# Mutating a nanobody against Cas2

The target is the CRISPR-associated endoribonuclease Cas2 from Desulfovibrionaceae, and the binder is a 113-residue nanobody.

Target sequence: MFMSKITRHLIAYDISCDKERYKVSKILEGFGFRVQESVFECDLTTQLKGRLIAKLEHLQIETGFVSIYPLGSHKPKDIGNAPPRINENYSFVI

Starting nanobody: DVQLQASGGGSVQAGGSLRLSCVASQNIDDFYFMGWYRQVPGSQRERVALISEDDATYAGSVEGRFTISRDNAKNSIYLQMNNLKPEDSAVYYCRAYYDGFYWGQGTQVTVSS

Structure prediction before any mutation:
């Protein structure tokens, strides 16, 4: 097996219960960085992605959902005064 | 391709027990988690129990009555269902995550009063 590749993911959630939403955000803080109010970017290997999904599933969220979008090498185009993206020079703390 | 085969369903009186089995076509050591879901016609599938290497979690409605377990040597997970109630009647599905989500065929559980 060759070494797992790191792939950029966008993770967005729409959860109405404050307690459930807080738990999701705390898990995501361990895997990546918040880029908008309910949106994180996470650079994940296959193993990290599996661990993240398992943690989210164990929360048993009932008041919404979490969506995970692999971005690959694509970079967002920002309109408006978006803050600089640290990711391009960022070292991962995994 | 991951294939999951669920079995062990049947008819039982309220208060009875059943044990569901789900056999995977490959080594379940590779799965990040597996679990059981159930569905009553006209409703969405409901999460019943989930097991990973480090944890097992249960829906509130079954906690204390159902136990999920794994047997890596048999590439299987199980759901021991005790003190069954009529509201537990459903088709039960096994689910796993490896490189994507996989579903098994359902097994019918019917609990009569």
């Amino acid at each position: 097996m060759f070494m797992s590749k790191i792939t950029r993911h966008l993770i967005a959630y729409d959860i109405s219960c404050d307690k459930e939403r807080y738990k999701v955000s705390k898990i995501l803080e361990g895997f990546g960085f918040r880029v908008q109010e309910s949106v994180f970017e996470c650079d994940l290997t296959t193993q990290l992605k599996g661990r993240l999904i398992a943690k989210l599933e164990h929360l048993q969220i009932e008041t919404g959902f979490v969506s995970i979008y692999p971005l690959g090498s694509h970079k967002p185009k920002d309109i408006g005064n978006a803050p600089p993206r640290i990711n391009e020079n960022y070292s991962f703390v995994i | 391709d991951v294939q999951l085969q669920a079995s062990g369903g049947g008819s039982v009186q309220a208060g009875g027990s059943l044990r569901l089995s789900c056999v995977a076509s490959q080594n379940i050591d590779d799965f990040y988690f597996m679990g059981w879901y159930r569905q009553v016609p006209g409703s969405q599938r409901e999460r019943v129990a989930l097991i990973s290497e480090d944890d097992a979690t249960y829906a509130g409605s079954v906690e204390g009555r159902f136990t999920i377990s794994r047997d890596n040597a048999k590439n299987s997970i199980y759901l021991q269902m005790n003190n069954l109630k009529p509201e537990d009647s459903a088709v039960y599905y096994c689910r796993a995550y490896y490189d994507g989500f996989y579903w098994g065929q359902g097994t019918q559980v019917t609990v009569s009063s």

Nothing here is measured experimentally: all structures and binding effects are computational predictions. Residues are numbered sequentially along each chain, not by an antibody scheme.

## The site

The starting nanobody sits against a helical stretch of the target and the loop residue Q60 just beyond it. From CDR1, Y32 rests on target Q47 and G50, while F33 covers target I53, A54 and E57. From CDR3, Y97 and F101 also meet target I53.

Binder L50, S52, D55 and T57, all in CDR2, gather around target H58, and binder Y58 and A59 make backbone hydrogen bonds to target Q60. Binder R47, in the framework, and R95, in CDR3, form salt bridges with target E57.

Each step mutates the baseline, meaning the best design so far, and is compared with it.

## Step 1: L50S

Swapping in L50S is predicted to leave the nanobody a weaker binder. The CDR2 leucine lies against target E57 and H58, whereas the serine variant cannot be placed reliably. A small polar side chain probably gives up useful packing. The starting design remains the baseline.

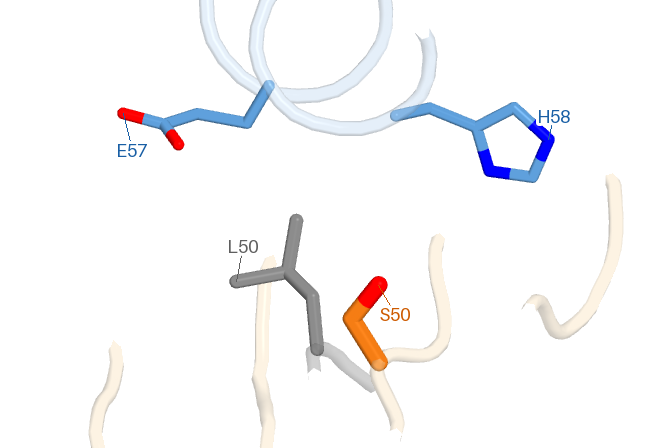
L50S beside target E57 and H58, with the old side chain in gray, the new one in orange and target residues in blue. Dashes in these pictures mark polar contacts in a single prediction; the text counts only contacts that most of the models share.

## Step 2: Y58M

Computationally, the nanobody carrying Y58M binds comparably to the baseline. Tyrosine and methionine both make the backbone hydrogen bond from CDR2 to target Q60, which may be why the side chain matters little. The baseline keeps Y58.

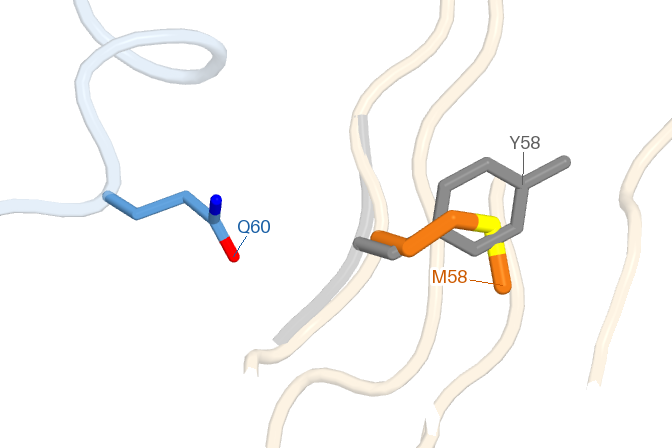
Y58M beside target Q60.

## Step 3: F101Y

With F101Y, predicted binding goes up. The CDR3 phenylalanine leans on target I53, while tyrosine instead hydrogen-bonds to target E57. Its added hydroxyl suits a carboxylate, and this seems to outweigh the loss of binder L50's contact with target H58 and binder R95's salt bridge to target E57. F101Y enters the baseline.

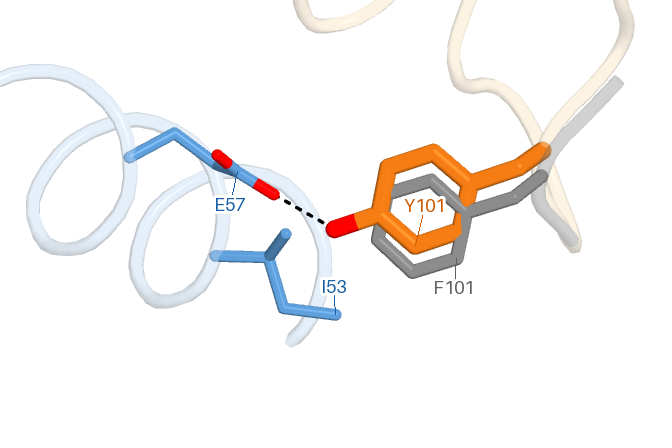
F101Y with target I53 and E57.

## Step 4: R95K

The R95K variant is expected to be about as able to bind as the baseline. This CDR3 arginine now only grazes target E57, as does lysine. Keeping the positive charge at a marginal contact apparently changes little, and R95 stays.

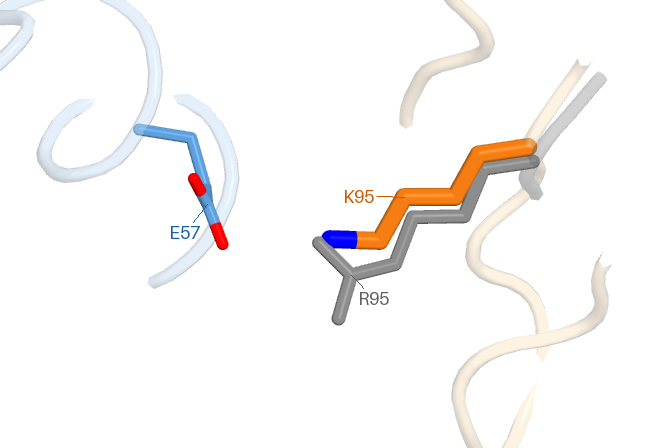
R95K near target E57.

## Step 5: F33P

Swapping in F33P gives a weaker binder in the prediction. The CDR1 phenylalanine spans target I53, A54 and E57, but proline reaches only A54. Binder R47 also leaves target Q60.

Other contacts appear without making up the difference: binder L50 meets target H58, and binder E53 and R95 form salt bridges with target R51 and E57, respectively. Proline may cover too little of the helix or constrain the loop. The mutation is dropped.

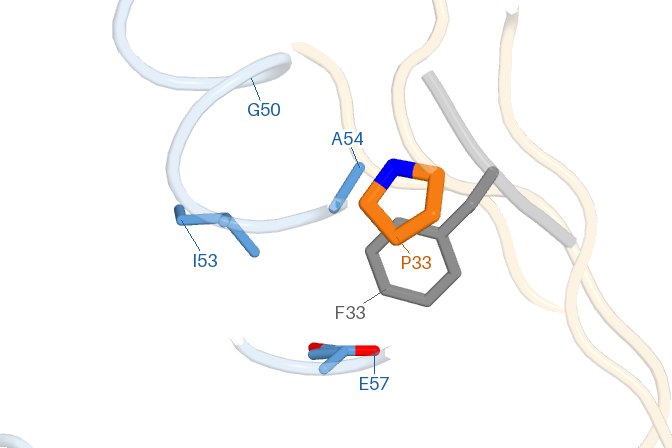
F33P with target G50, I53, A54 and E57.

## Step 6: Y97S

Computationally, the nanobody carrying Y97S binds far less well than the baseline. The CDR3 tyrosine lies over target G50 and I53, and with serine no dependable binding arrangement emerges. Glycine leaves an open patch on a helix, which a broad ring can plausibly cover and serine cannot. Y97 stays.

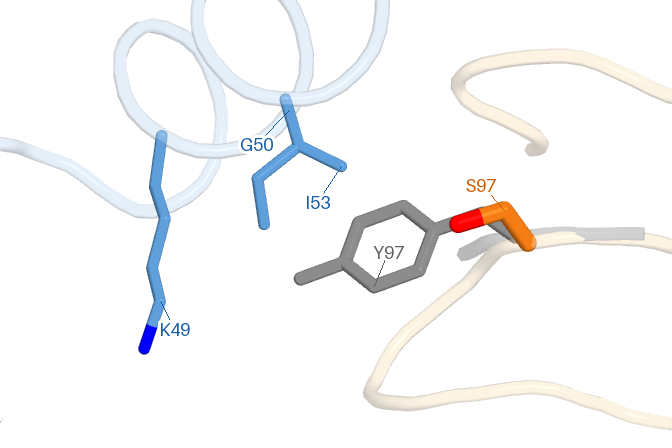
Y97S laid onto the earlier design's pose, with target K49, G50 and I53.

## Step 7: L50K

With L50K, predicted binding drops sharply. Leucine rests on target E57 in this baseline, and the lysine variant has no trustworthy pose. A nearby glutamate does not guarantee a salt bridge: a long, charged side chain may simply fit poorly in the leucine's space. The baseline is unchanged.

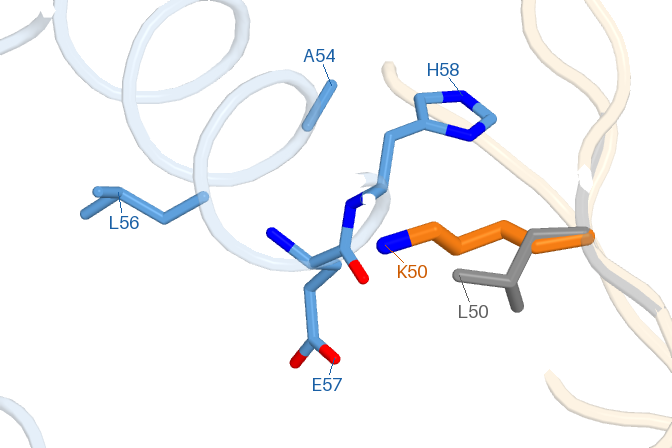
L50K superimposed on the earlier design's pose, with target A54, L56, E57 and H58.

## Step 8: L50N

The L50N variant is expected to be less able to bind. Asparagine is close to leucine in size, yet it only brushes target E57, where leucine packs. Binder Y32 loses target Q47, binder R47 its salt bridge to target E57, and binder S52 its hydrogen bond to target H58.

New packing of binder T57 on target Q60 and a restored bridge from binder R95 to target E57 do not compensate. Leucine's nonpolar character seems to matter, and L50 stays.

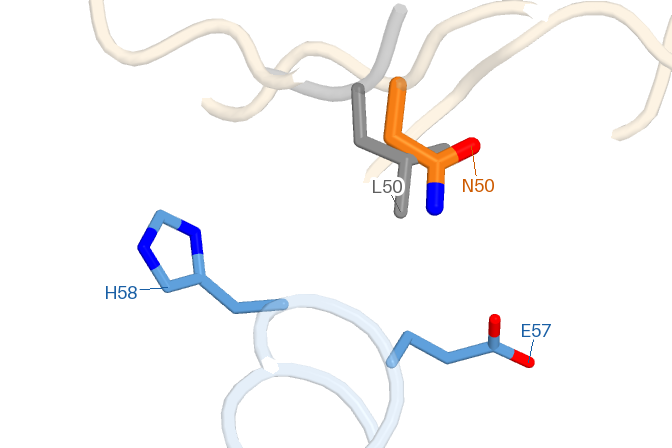
L50N beside target E57 and H58.

## Step 9: Y97H

Swapping in Y97H is predicted to make a much weaker binder. Tyrosine covers target G50 and I53, while the histidine variant's placement is uncertain. Taken with Y97S, this suggests that even a ring falls short if it is smaller and more polar. The baseline keeps Y97.

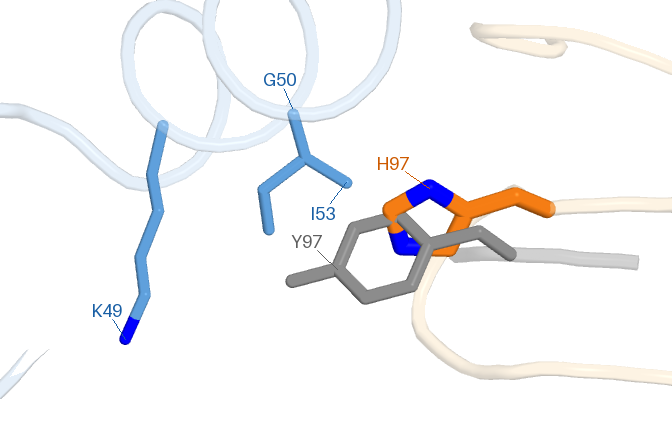
Y97H with target K49, G50 and I53.

## Step 10: L50R

Computationally, binding with L50R compares very unfavorably with the baseline. Leucine's packing against target E57 gives way to a complex that cannot be modelled with confidence. Arginine, like lysine, probably brings length and charge to a place better suited to compact nonpolar packing. It is not kept.

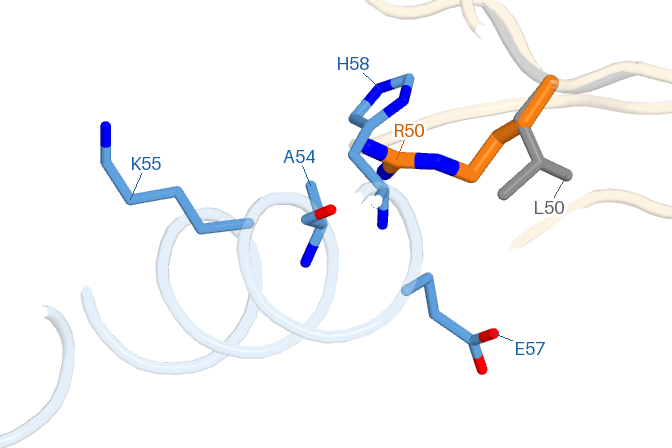
L50R laid onto the earlier design's pose, with target A54, K55, E57 and H58.

## Step 11: I51T

With I51T, predicted binding stays about level. Either side chain leaves this CDR2 position at the fringe of target H58. Binder A59 gains a backbone hydrogen bond to target Q60, and binder R95 a salt bridge to target E57, so added contacts need not mean a better design. I51 stays.

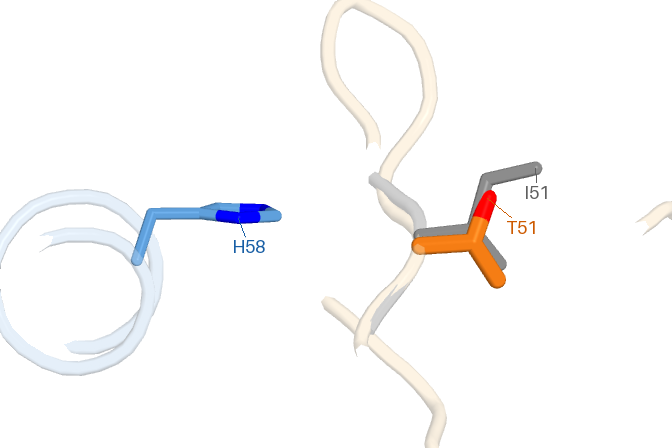
I51T near target H58.

## Step 12: F33L

The F33L variant is expected to be better able to bind. Leucine gives up phenylalanine's contact with target I53 but holds target A54 and E57, and binder R95 regains its salt bridge to target E57. The smaller hydrophobic side chain may fit the helix more comfortably. The bridge alone is an unlikely explanation, since it also returns in variants that do not improve. F33L joins F101Y in the baseline.

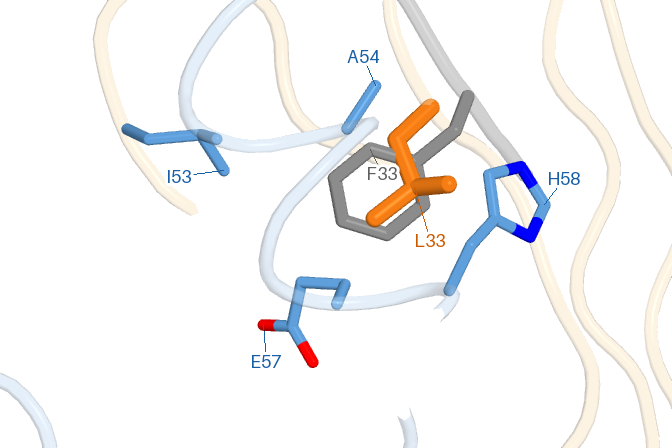
F33L with target I53, A54, E57 and H58.

## Step 13: T57I

Swapping in T57I leaves a far weaker binder in the prediction. The CDR2 threonine both hydrogen-bonds to target H58 and packs against it. With isoleucine the nanobody adopts a different pose, in which this residue meets target I6. Losing the hydroxyl plausibly removes an anchor for the original arrangement. T57 stays.

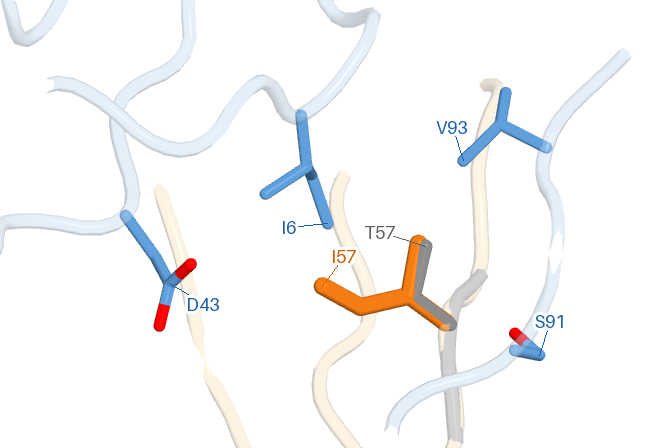
T57I with the old binder laid onto the new pose, showing target I6, D43, S91 and V93.

## Step 14: Y101M

Computationally, the nanobody carrying Y101M binds much more poorly than the baseline. Methionine has neither tyrosine's ring nor the hydroxyl suited to its hydrogen bond with target E57, and the variant finds no convincing pose. Either loss could contribute, although step 3 points to a role for the hydroxyl. Y101 stays.

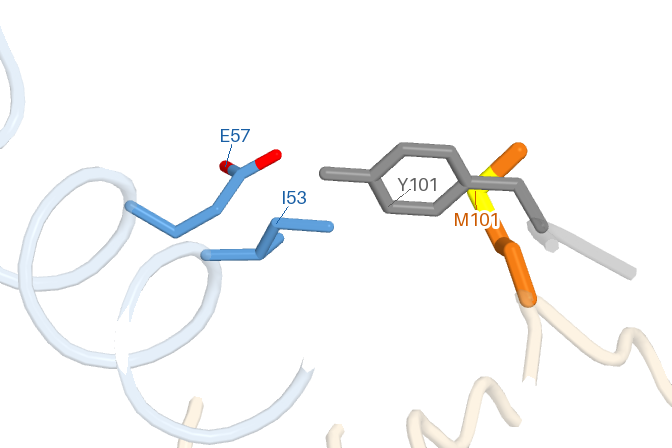
Y101M with target I53 and E57.

## Step 15: A56T

With A56T, predicted binding rises. Alanine and threonine both make only glancing contact from CDR2 to target H58, so the contacts do not explain the gain. A56T is carried forward with F33L and F101Y.

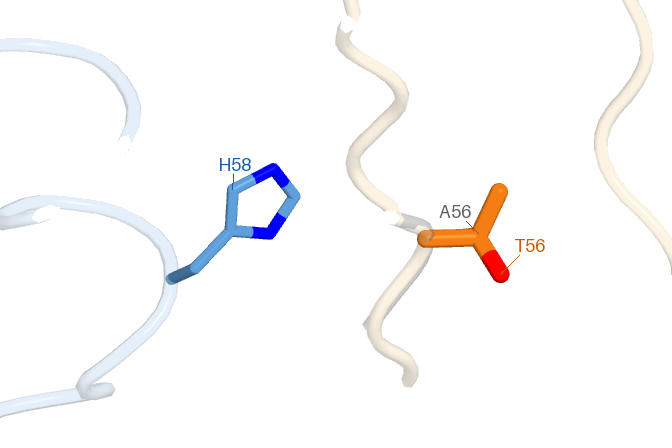
A56T near target H58.

## Step 16: S52G

The S52G variant is expected to bind less well. The CDR2 serine hydrogen-bonds to target H58 and sits against it, whereas glycine offers only a backbone hydrogen bond. Binder Y32 gains contact with target R51, but the lost packing, or a more flexible loop, seems to cost more. S52 stays.

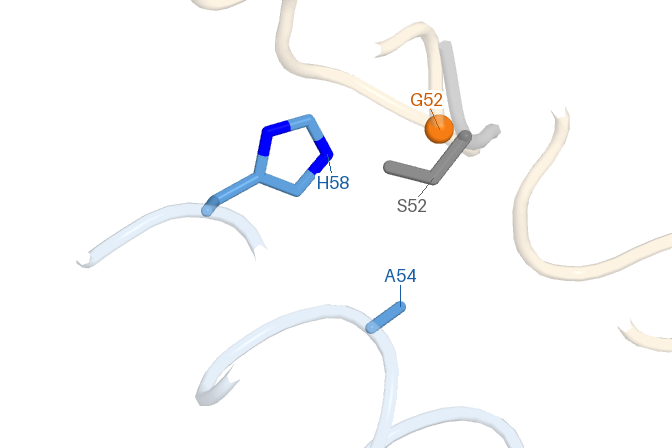
S52G with target A54 and H58.

## Step 17: E53D

Swapping in E53D is predicted to give an about equally good binder. Neither acidic side chain at this CDR2 position holds a lasting contact with the target, so shortening it presumably disturbs little. The baseline keeps E53.

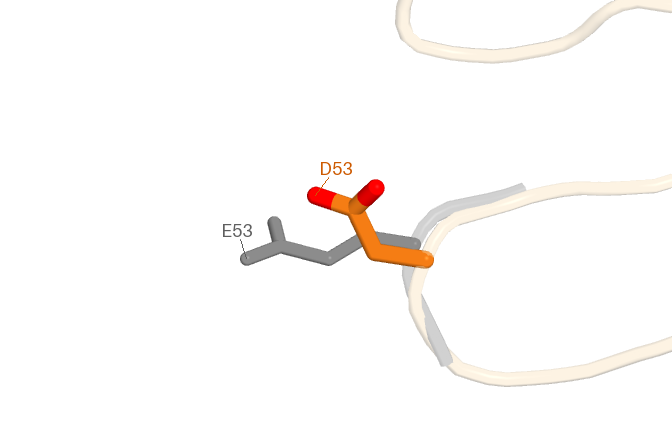
E53D, with no target residue close enough to be drawn.

## Step 18: D30S

Computationally, the nanobody carrying D30S binds much as the baseline does. This CDR1 position does not engage the target consistently as either aspartate or serine, and its charge appears dispensable. The mutation is not carried forward.

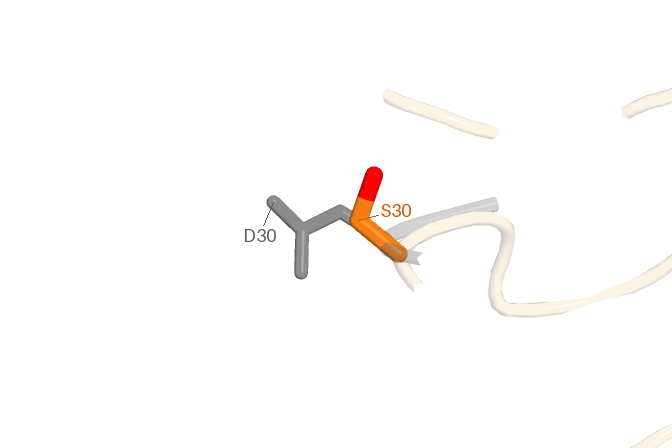
D30S, with no target residue near enough to show.

## Step 19: L33Y

With L33Y, predicted binding falls steeply. In the current baseline, leucine touches target A54, E57 and also H58, while tyrosine keeps only A54 and E57. Its larger ring and polar tip may be hard to accommodate against the helix. L33 stays.

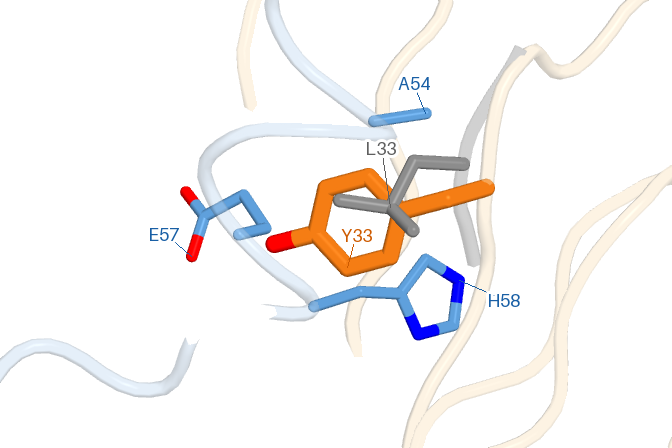
L33Y with target A54, E57 and H58.

## The final design: F33L, A56T and F101Y

The best design carries F33L, A56T and F101Y. It is predicted to bind far better than the starting nanobody, with moderate confidence in the modelled interface.

Final nanobody: DVQLQASGGGSVQAGGSLRLSCVASQNIDDFYLMGWYRQVPGSQRERVALISEDDTTYAGSVEGRFTISRDNAKNSIYLQMNNLKPEDSAVYYCRAYYDGYYWGQGTQVTVSS

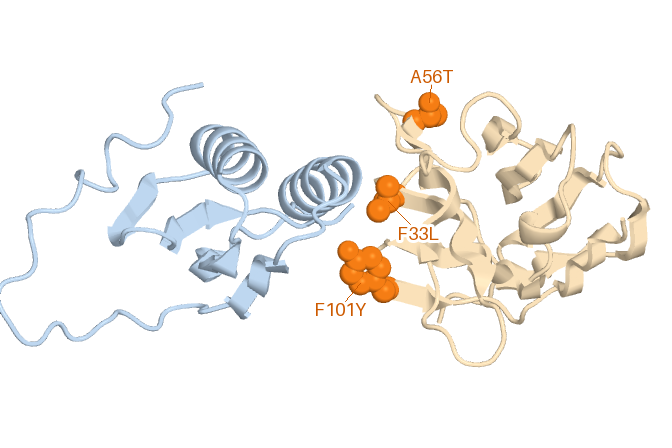
The whole final complex, with the target in pale blue, the binder in pale orange and the side chains changed by F33L, A56T and F101Y as orange spheres.

## What this target wants from a binder

The predictions favor well-fitted packing along the target helix. Binder position 33 does best with leucine against target A54, E57 and H58, apparently because it is intermediate in size: phenylalanine does less well, and proline and tyrosine are best avoided. Binder position 50 also favors leucine, over target E57 and H58. Small polar replacements weaken predicted binding there, and positively charged ones weaken it greatly. Binder position 97 favors the broad tyrosine ring over target G50 and I53, with serine and histidine far behind.

The predictions also favor hydroxyl groups facing the target's polar side chains: binder Y101 for target E57, and binder S52 and T57 for target H58. Avoid removing them, especially by placing methionine at 101 or isoleucine at 57. Threonine is preferred to alanine at binder position 56, for reasons the contacts leave open.

Binder R95 forms a salt bridge with target E57 in the final model, although lysine does about as well in an earlier baseline. Binder Y32, R47 and D55 also touch the target, but their preferences are untested. The mutations tried at binder positions 30, 51, 53 and 58, where contact is unsteady, marginal or made through the backbone, leave predicted binding about the same.